The starting design was a 71-residue minibinder that sat against a bacterial DUF1902 domain-containing protein, using a short strand and two helices.

Target sequence: MKRTFFVRAVWDAEAKIFYSESDIEGLHIEASSVDAFEEVMFDAAIDLIVANHMSAADLADTPMRELIPAILWERPVGAPAAA

Starting binder sequence: PPGWRFTLTAEHFAKFVGLIRELARRGKAERARWVYAPFQRARRAIAGDPALRREIAGETREAEAIHRALQ

Predicted complex (target, then binder):
């Protein structure tokens, strides 16, 4: 069972948005600020990992501490964080 | 709030309910409650999509009934 995932927020200077790059299946986020991106990312990431990367057998039989995924969150570089 | 978006489908909600149902059937109440939280978060995220919310109404009723029974 895959337990480690990454999420990166990438600044699109032309569109003036952050968009997501990730190995979490189905994770597609666009946000106007890092804080909004991060809030949605933590909520959406768990949703999609559970739905797309876990089975009922994994959820039922795996000790909870071994079930919790690790999300490597990379805050963007080269763009000012929107307040 | 509107300033972000991500893709959700009826299939994702069906997967969530299937997981909740199976965990409850196995007597894994704590795990079923753990999965219920992301289900509710995802459901709130589609508040502006009445067609999708109607499409998953059966799944929503089932998940809520299971959650209530597992208090």
């Amino acid at each position: 069972m895959k337990r480690t995932f990454f999420v990166r927020a990438v600044w699109d200077a032309e569109a003036k948005i952050f968009y997501s790059e990730s190995d979490i299946e189905g994770l597609h986020i666009e946000a106007s600020s890092v804080d909004a991106f991060e809030e949605v990312m933590f909520d959406a990431a768990i949703d999609l990992i559970v739905a797309n990367h876990m089975s009922a057998a994994d959820l039922a039989d795996t000790p909870m501490r071994e079930l919790i995924p690790a999300i490597l969150w990379e805050r963007p570089v080269g763009a000012p964080a929107a307040a | 709030p509107p300033g972000w978006r991500f893709t959700l489908t009826a299939e994702h909600f069906a997967k969530f309910v299937g997981l909740i149902r199976e965990l409850a059937r196995r007597g894994k109440a704590e795990r079923a409650r753990w999965v219920y939280a992301p289900f509710q978060r995802a459901r709130r995220a589609i508040a502006g999509d009445p067609a999708l919310r109607r499409e998953i109404a059966g799944e929503t009723r089932e998940a809520e009934a299971i959650h209530r029974a597992l208090q």

The binder's strand paired with the target backbone at Glu30 and laid its own Trp4 and Phe6 against a target helix around Val40. The two binder helices covered a largely nonpolar stretch of the target running from Asp47 through Val50 and Leu59 to Met64. Each variant was compared with the reference, meaning the best design up to that point. All structures and binding effects here came from calculation, not from experiment.

## Variant 1: Arg31Lys

Arg31, in the binder's second helix, hydrogen-bonded to the backbone of target Leu59 and Thr62 and rested against Met64. Lysine was predicted to be tolerated, with no clear gain, so the reference kept arginine. The new side chain made the same hydrogen bonds and touched target Leu59, Met64 and Leu67, suggesting that either long, positively charged donor could serve here.

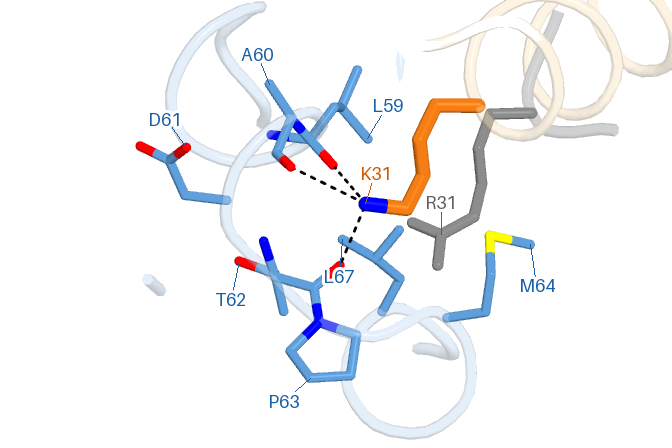
Arg31Lys, with the old side chain in gray, the new one in orange and target residues including Leu59, Thr62 and Met64 in blue. Throughout, dashed lines are the polar contacts of just the one model drawn; a bond that most other predictions lack is treated as absent in the text.

## Variant 2: Phe6Val

Valine replaced Phe6 on the binder's strand, where the ring had lain against target Val40 and Ala44. Predicted binding was stronger, and this variant became the reference. Val6 touched target Ile29 and Val40, while binder Thr7 gained a backbone hydrogen bond to target His28. A small, beta-branched residue suits a strand and may have let the two backbones pair more fully.

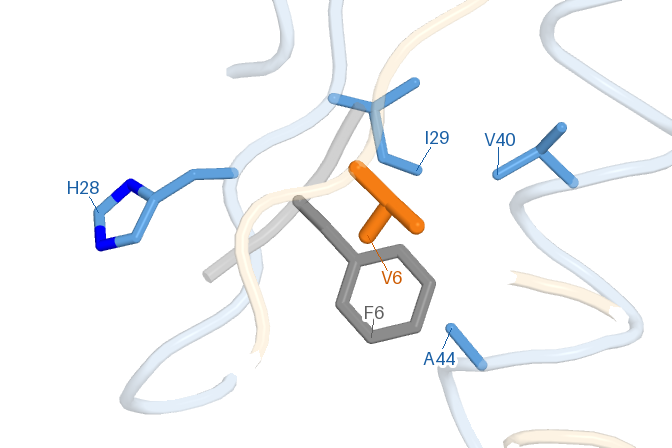
Phe6Val beside target His28, Ile29, Val40 and Ala44.

## Variant 3: Ala45Met

Ala45, in the binder's second helix, only grazed target Asp43 and Ala44. With methionine there, the modelled interaction got much stronger, and the replacement was carried forward. Met45 lay against target Val40, Asp43 and Ala44, and target Asp47 gained a salt bridge with binder Arg41 and a hydrogen bond with the backbone of binder Ala42. The longer nonpolar side chain probably filled space that alanine had left empty, helping to seat the helix.

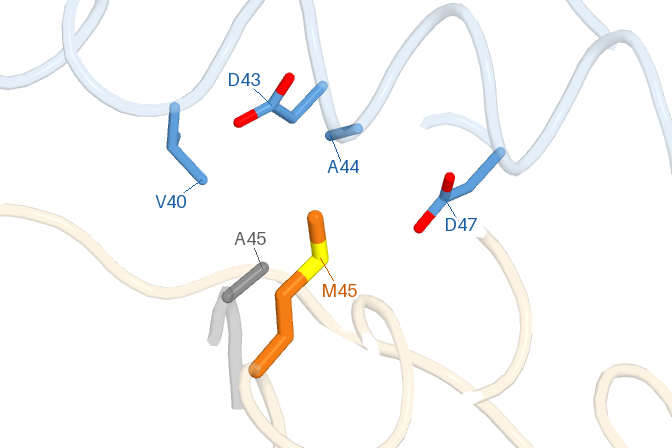
Ala45Met with target Val40, Asp43, Ala44 and Asp47.

## Variant 4: Arg5Trp

Binder Arg5, which paired backbone to backbone with target Glu30, was changed to tryptophan. Computed binding went down sharply, and arginine stayed. The backbone bond survived, but binder Trp4 lost contact with target Ala36, as did binder Val6 with target Ala44. The bulky ring may have unsettled the strand, and removing a positive charge near the glutamate may also have mattered.

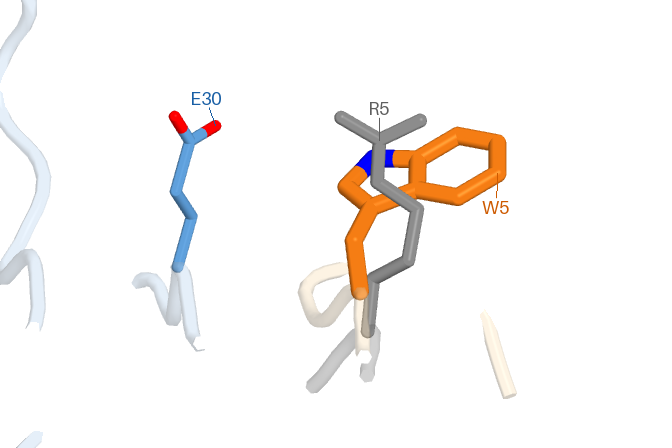
Arg5Trp next to target Glu30.

## Variant 5: Arg31Leu

Leucine took the place of binder Arg31, the hydrogen-bond partner of the target backbone at Leu59 and Thr62. This was predicted to be very damaging and was not kept. Leu31 hardly reached target Leu59, Ala60 and Met64, and nearby binder Trp34 came away from Leu59 and Met64. The likely cause was that leucine's side chain is shorter and has no donor to offer the backbone carbonyls.

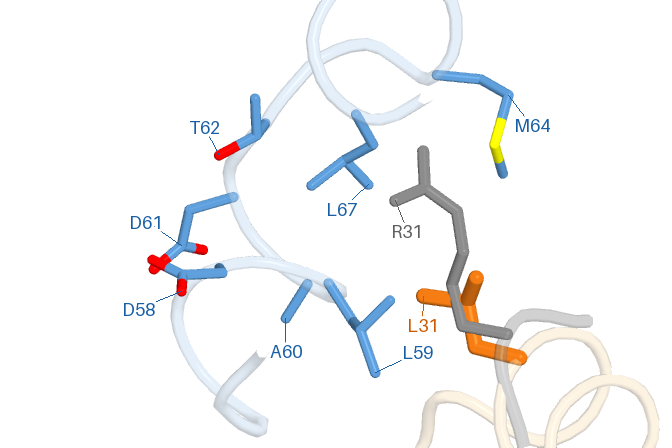
Arg31Leu among target residues including Leu59, Ala60, Thr62 and Met64.

## Variant 6: Ala42Lys

In the binder's second helix, Ala42 hydrogen-bonded through its backbone to target Asp47. Replacing it with lysine made predicted binding much weaker, so the reference stood. Lys42 pressed against target Ala44 and Asp47 without that hydrogen bond, and binder Met45 lost its contact with Ala44. There was probably too little room between the helices for a long side chain, even one whose charge suited the acidic surroundings.

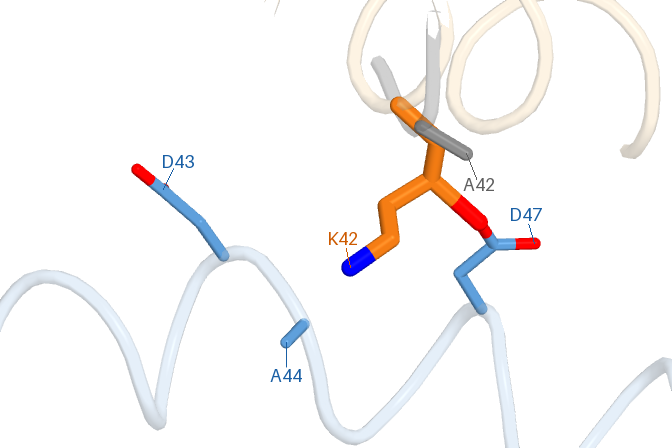
Ala42Lys with target Asp43, Ala44 and Asp47.

## Variant 7: Arg5Pro

This variant put proline at binder Arg5, within the strand pairing with target Glu30. The replacement was predicted to be very harmful and was dropped. Pro5 merely brushed target His28, the bond to Glu30 disappeared, and binder Gly3 lost its hydrogen bonds to target Ser32. Proline lacks an amide hydrogen and restricts the backbone, which most likely disrupted the pairing along this end of the strand.

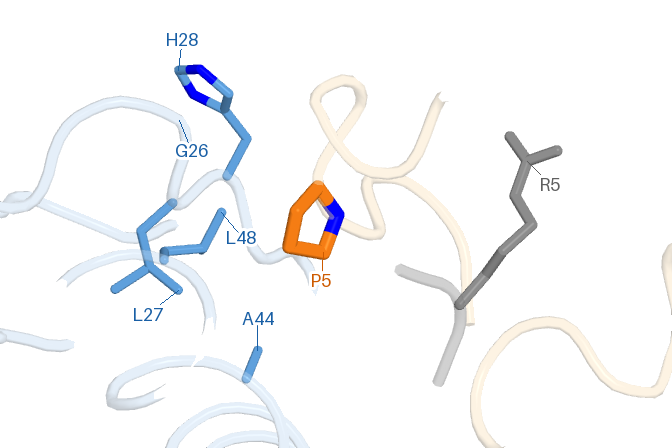
Arg5Pro, with the old binder laid onto the new pose, near target Gly26, Leu27, His28, Ala44 and Leu48.

## Variant 8: Met45Arg

Binder Met45, lying against target Val40, Asp43 and Ala44, was exchanged for arginine. The modelled interaction got far weaker, and methionine was retained. Arg45 still touched Asp43 and formed a salt bridge with target Asp47, but it left Val40 and Ala44, while binder Arg41 lost its salt bridge to Asp43. The new charge pair apparently could not make up for the lost nonpolar contact, and the two arginines may have competed.

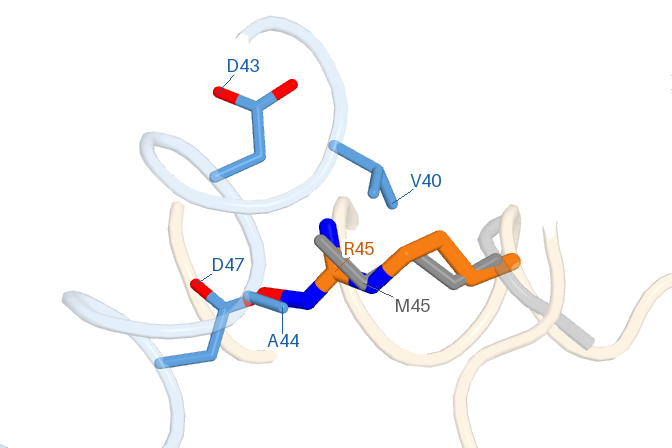
Met45Arg beside target Val40, Asp43, Ala44 and Asp47.

## Variant 9: Arg31Phe

Phenylalanine was substituted for binder Arg31, which touched target Met64 and bonded to the backbone of Leu59 and Thr62. Computed binding went down steeply, leaving the reference unchanged. The complex could not be modelled reliably, so no new contacts could be assigned. As with leucine, the absence of a flexible hydrogen-bond donor was a plausible cause.

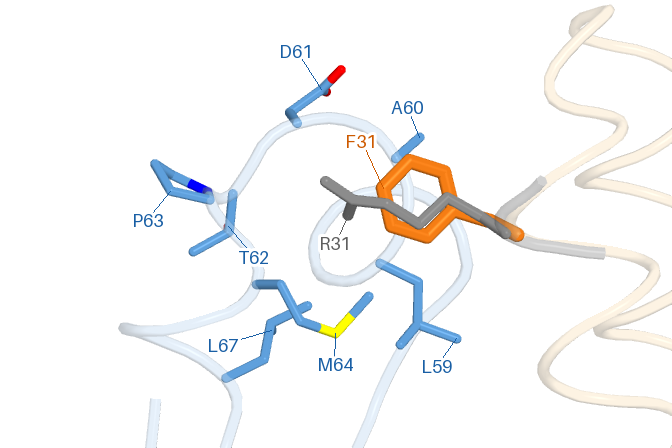
Arg31Phe with target residues including Leu59, Thr62, Met64 and Leu67.

## Variant 10: Lys28Trp

Lys28, in the loop between the binder's first two helices, leaned on target Ala60. Tryptophan here was predicted to be highly damaging, and lysine remained. Trp28 still touched Ala60 and no contacts were lost elsewhere, so the contacts did not explain the result. One possibility was that the loop could not comfortably hold so large a ring.

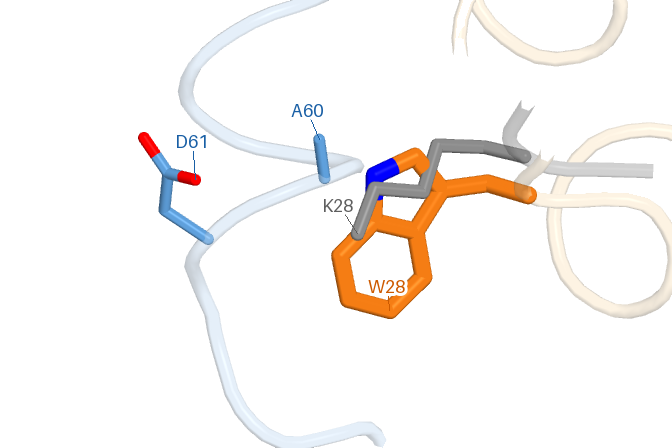
Lys28Trp near target Ala60 and Asp61.

## Variant 11: Leu23Met

In the binder's first helix, Leu23 contacted target Leu59 and Ala60. Its replacement by methionine was predicted to be harmless but no better, and it was not adopted. Met23 kept both partners and added target Ala56, while binder Arg26 settled against Ala56 and Ala60. Leucine probably covered this nonpolar patch well enough that extra contact added little.

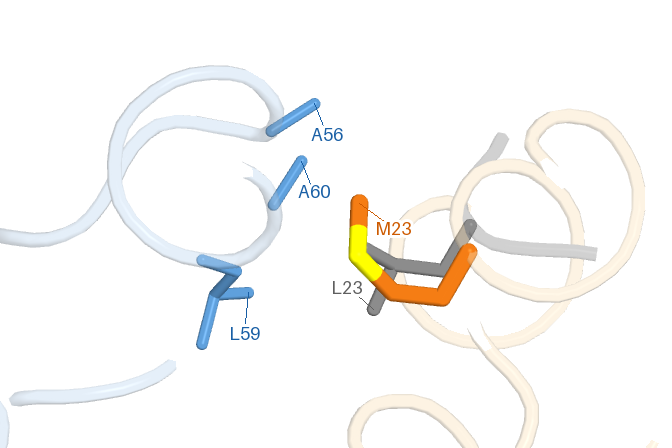
Leu23Met with target Ala56, Leu59 and Ala60.

## Variant 12: Val6Tyr

Val6 on the binder's strand, by now touching target Val40 and Ala44, was changed to tyrosine. Predicted binding was far weaker, so valine stayed. Tyr6 held those contacts and reached target Leu48, but the backbone bond between binder Thr7 and target His28 was lost, along with the salt bridge from binder Arg41 to target Asp43. That backbone bond had also been absent with phenylalanine, suggesting that an aromatic ring here propped the strands apart.

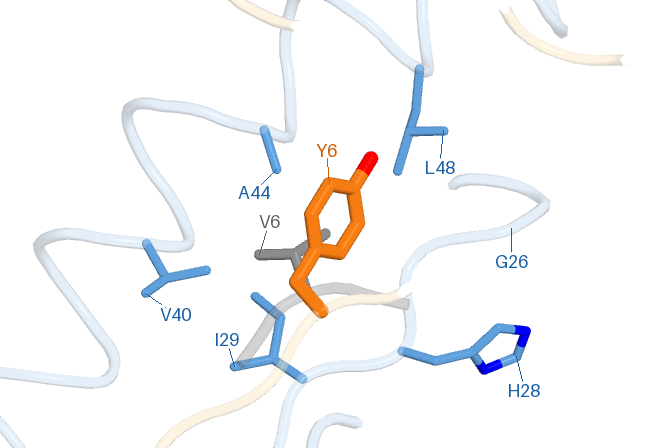
Val6Tyr among target residues including His28, Val40, Ala44 and Leu48.

## Variant 13: Phe16Leu

Phe16, in the binder's first helix, sat against target Asp47, Val50 and Ala51. Leucine was predicted to be advantageous, and this variant became the reference. Leu16 kept Val50 and Ala51 but no longer touched Asp47, which binder His12 now contacted, and binder Lys15 came to rest on Ala51. The smaller side chain may have preserved the useful nonpolar contact while relieving crowding beside the charged aspartate.

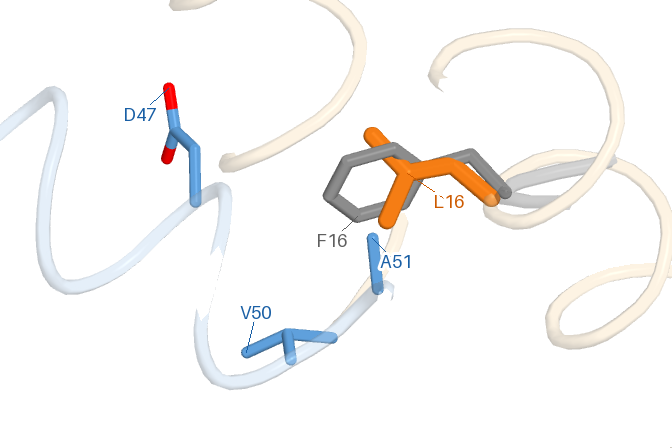
Phe16Leu beside target Asp47, Val50 and Ala51.

## Variant 14: Met45Phe

Phenylalanine replaced binder Met45 over target Val40, Asp43 and Ala44. Computed binding was essentially unchanged, and the reference kept methionine. Phe45 covered the same residues, although the hydrogen bonds from binder Trp4 to target Glu39 and from binder Ala42 to target Asp47 were lost. Taken with alanine and arginine, this suggested that the site needed a sizeable hydrophobic group, whose exact shape mattered less.

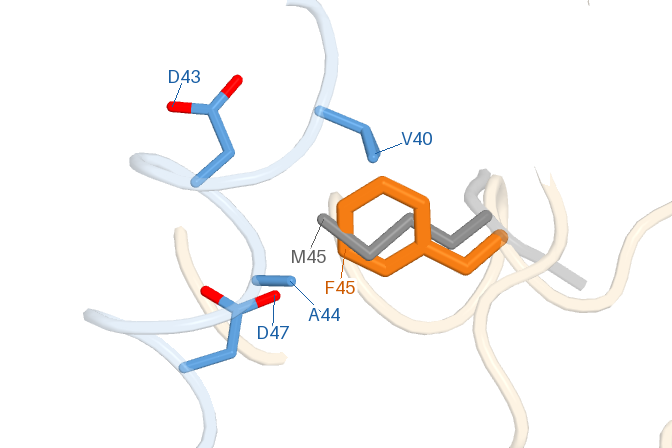
Met45Phe with target Val40, Asp43, Ala44 and Asp47.

## Variant 15: Gly3Ala

Gly3, just ahead of the binder's strand, hydrogen-bonded through its backbone to target Ser32. Alanine was predicted to be tolerated, without benefit, and was not carried forward. Ala3 kept those bonds, while binder Leu8 gained contact with target Leu48 and binder Trp4 lost its contact with target Ala36 and its hydrogen bond to Glu39. An interaction made through the backbone presumably left room for an added methyl group.

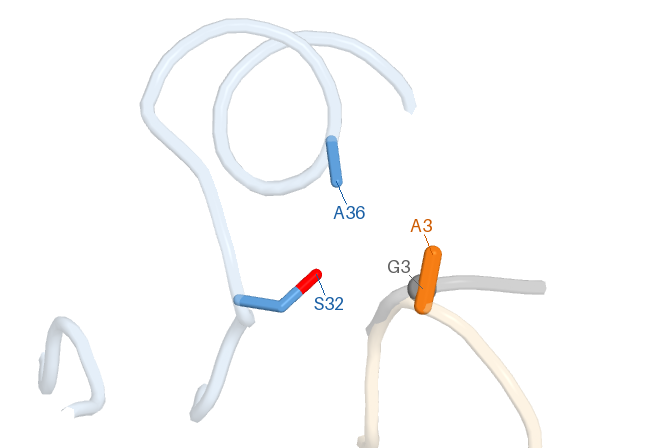
Gly3Ala near target Ser32 and Ala36.

## Variant 16: Arg5Lys

Binder Arg5, the strand partner of target Glu30, was replaced by lysine. The modelled interaction stayed about as strong, so arginine remained. Lys5 made the same backbone bond, and no other contact changed. Unlike tryptophan or proline, lysine is flexible and positively charged, and either property may have made it an adequate substitute.

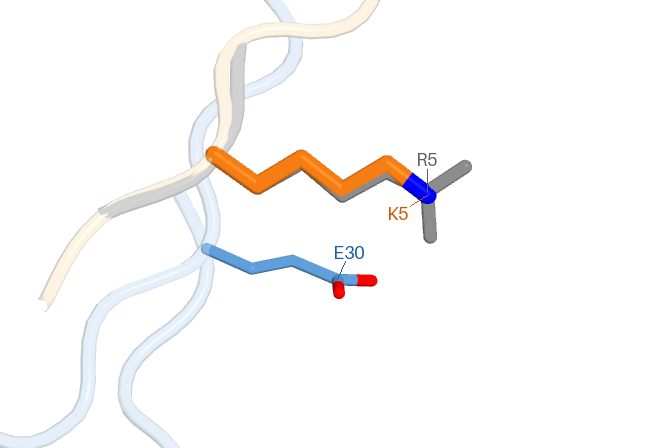
Arg5Lys beside target Glu30.

## Variant 17: Lys28Leu

Leucine was placed in the binder loop at Lys28, which rested on target Ala60. The replacement was predicted to be harmless, with no advantage, and the reference was left as it was. Leu28 still touched Ala60. Binder Trp34 gained contact with target Leu67, while binder Arg26 left target Ala56 and binder Trp4 lost its hydrogen bond to target Glu39. The positive charge thus seemed dispensable, which pointed to size or shape as the trouble with tryptophan.

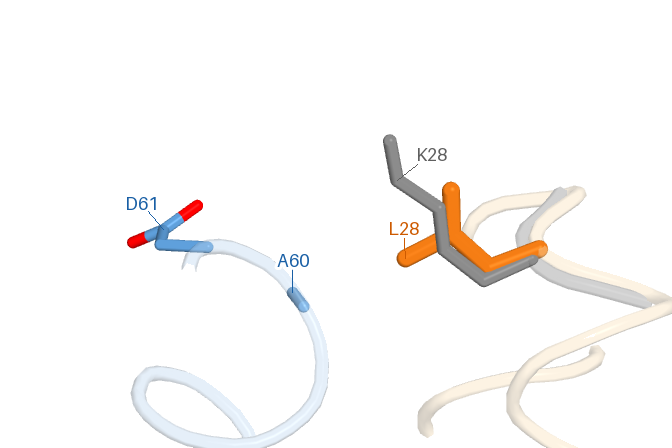
Lys28Leu with target Ala60 and Asp61.

## The best design and what the target favored

The best design was variant 13, which combined Phe6Val, Ala45Met and Phe16Leu. Its predicted binding was much stronger than that of the starting design, and its interface was modelled with confidence.

Final binder sequence: PPGWRVTLTAEHFAKLVGLIRELARRGKAERARWVYAPFQRARRMIAGDPALRREIAGETREAEAIHRALQ

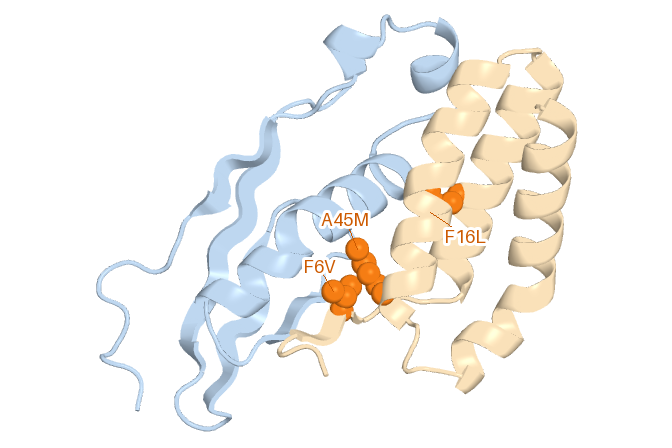
The whole final complex, with the target in pale blue, the binder in pale orange and the side chains from Phe6Val, Phe16Leu and Ala45Met as orange spheres.

The predictions favored a binder whose backbone, from Gly3 to Thr7, paired with target Ser32, Glu30 and His28. Along that stretch they preferred arginine or lysine at position 5 and a compact valine at position 6, with Trp4 lying on the neighbouring target helix.

On the binder's helices, they favored methionine or phenylalanine at position 45 over target Val40 and Ala44, a small alanine at 42, leucine over phenylalanine at 16, and leucine or methionine at 23. Position 31 called for a long donor, arginine or lysine, to reach the target backbone at Leu59 and Thr62. Binder Leu19, Trp34 and Val35 covered target Val50 and Leu59, and binder Arg41 paired with target Asp43 and Asp47, although none of these positions was varied.

The binder choices to avoid, by the same predictions, were proline or tryptophan at position 5, an aromatic ring at 6, tryptophan at 28, a nonpolar residue at 31, lysine at 42, and alanine or arginine at 45. Overall, added bulk appeared to help only where it filled an open nonpolar space and left the backbone hydrogen bonds intact.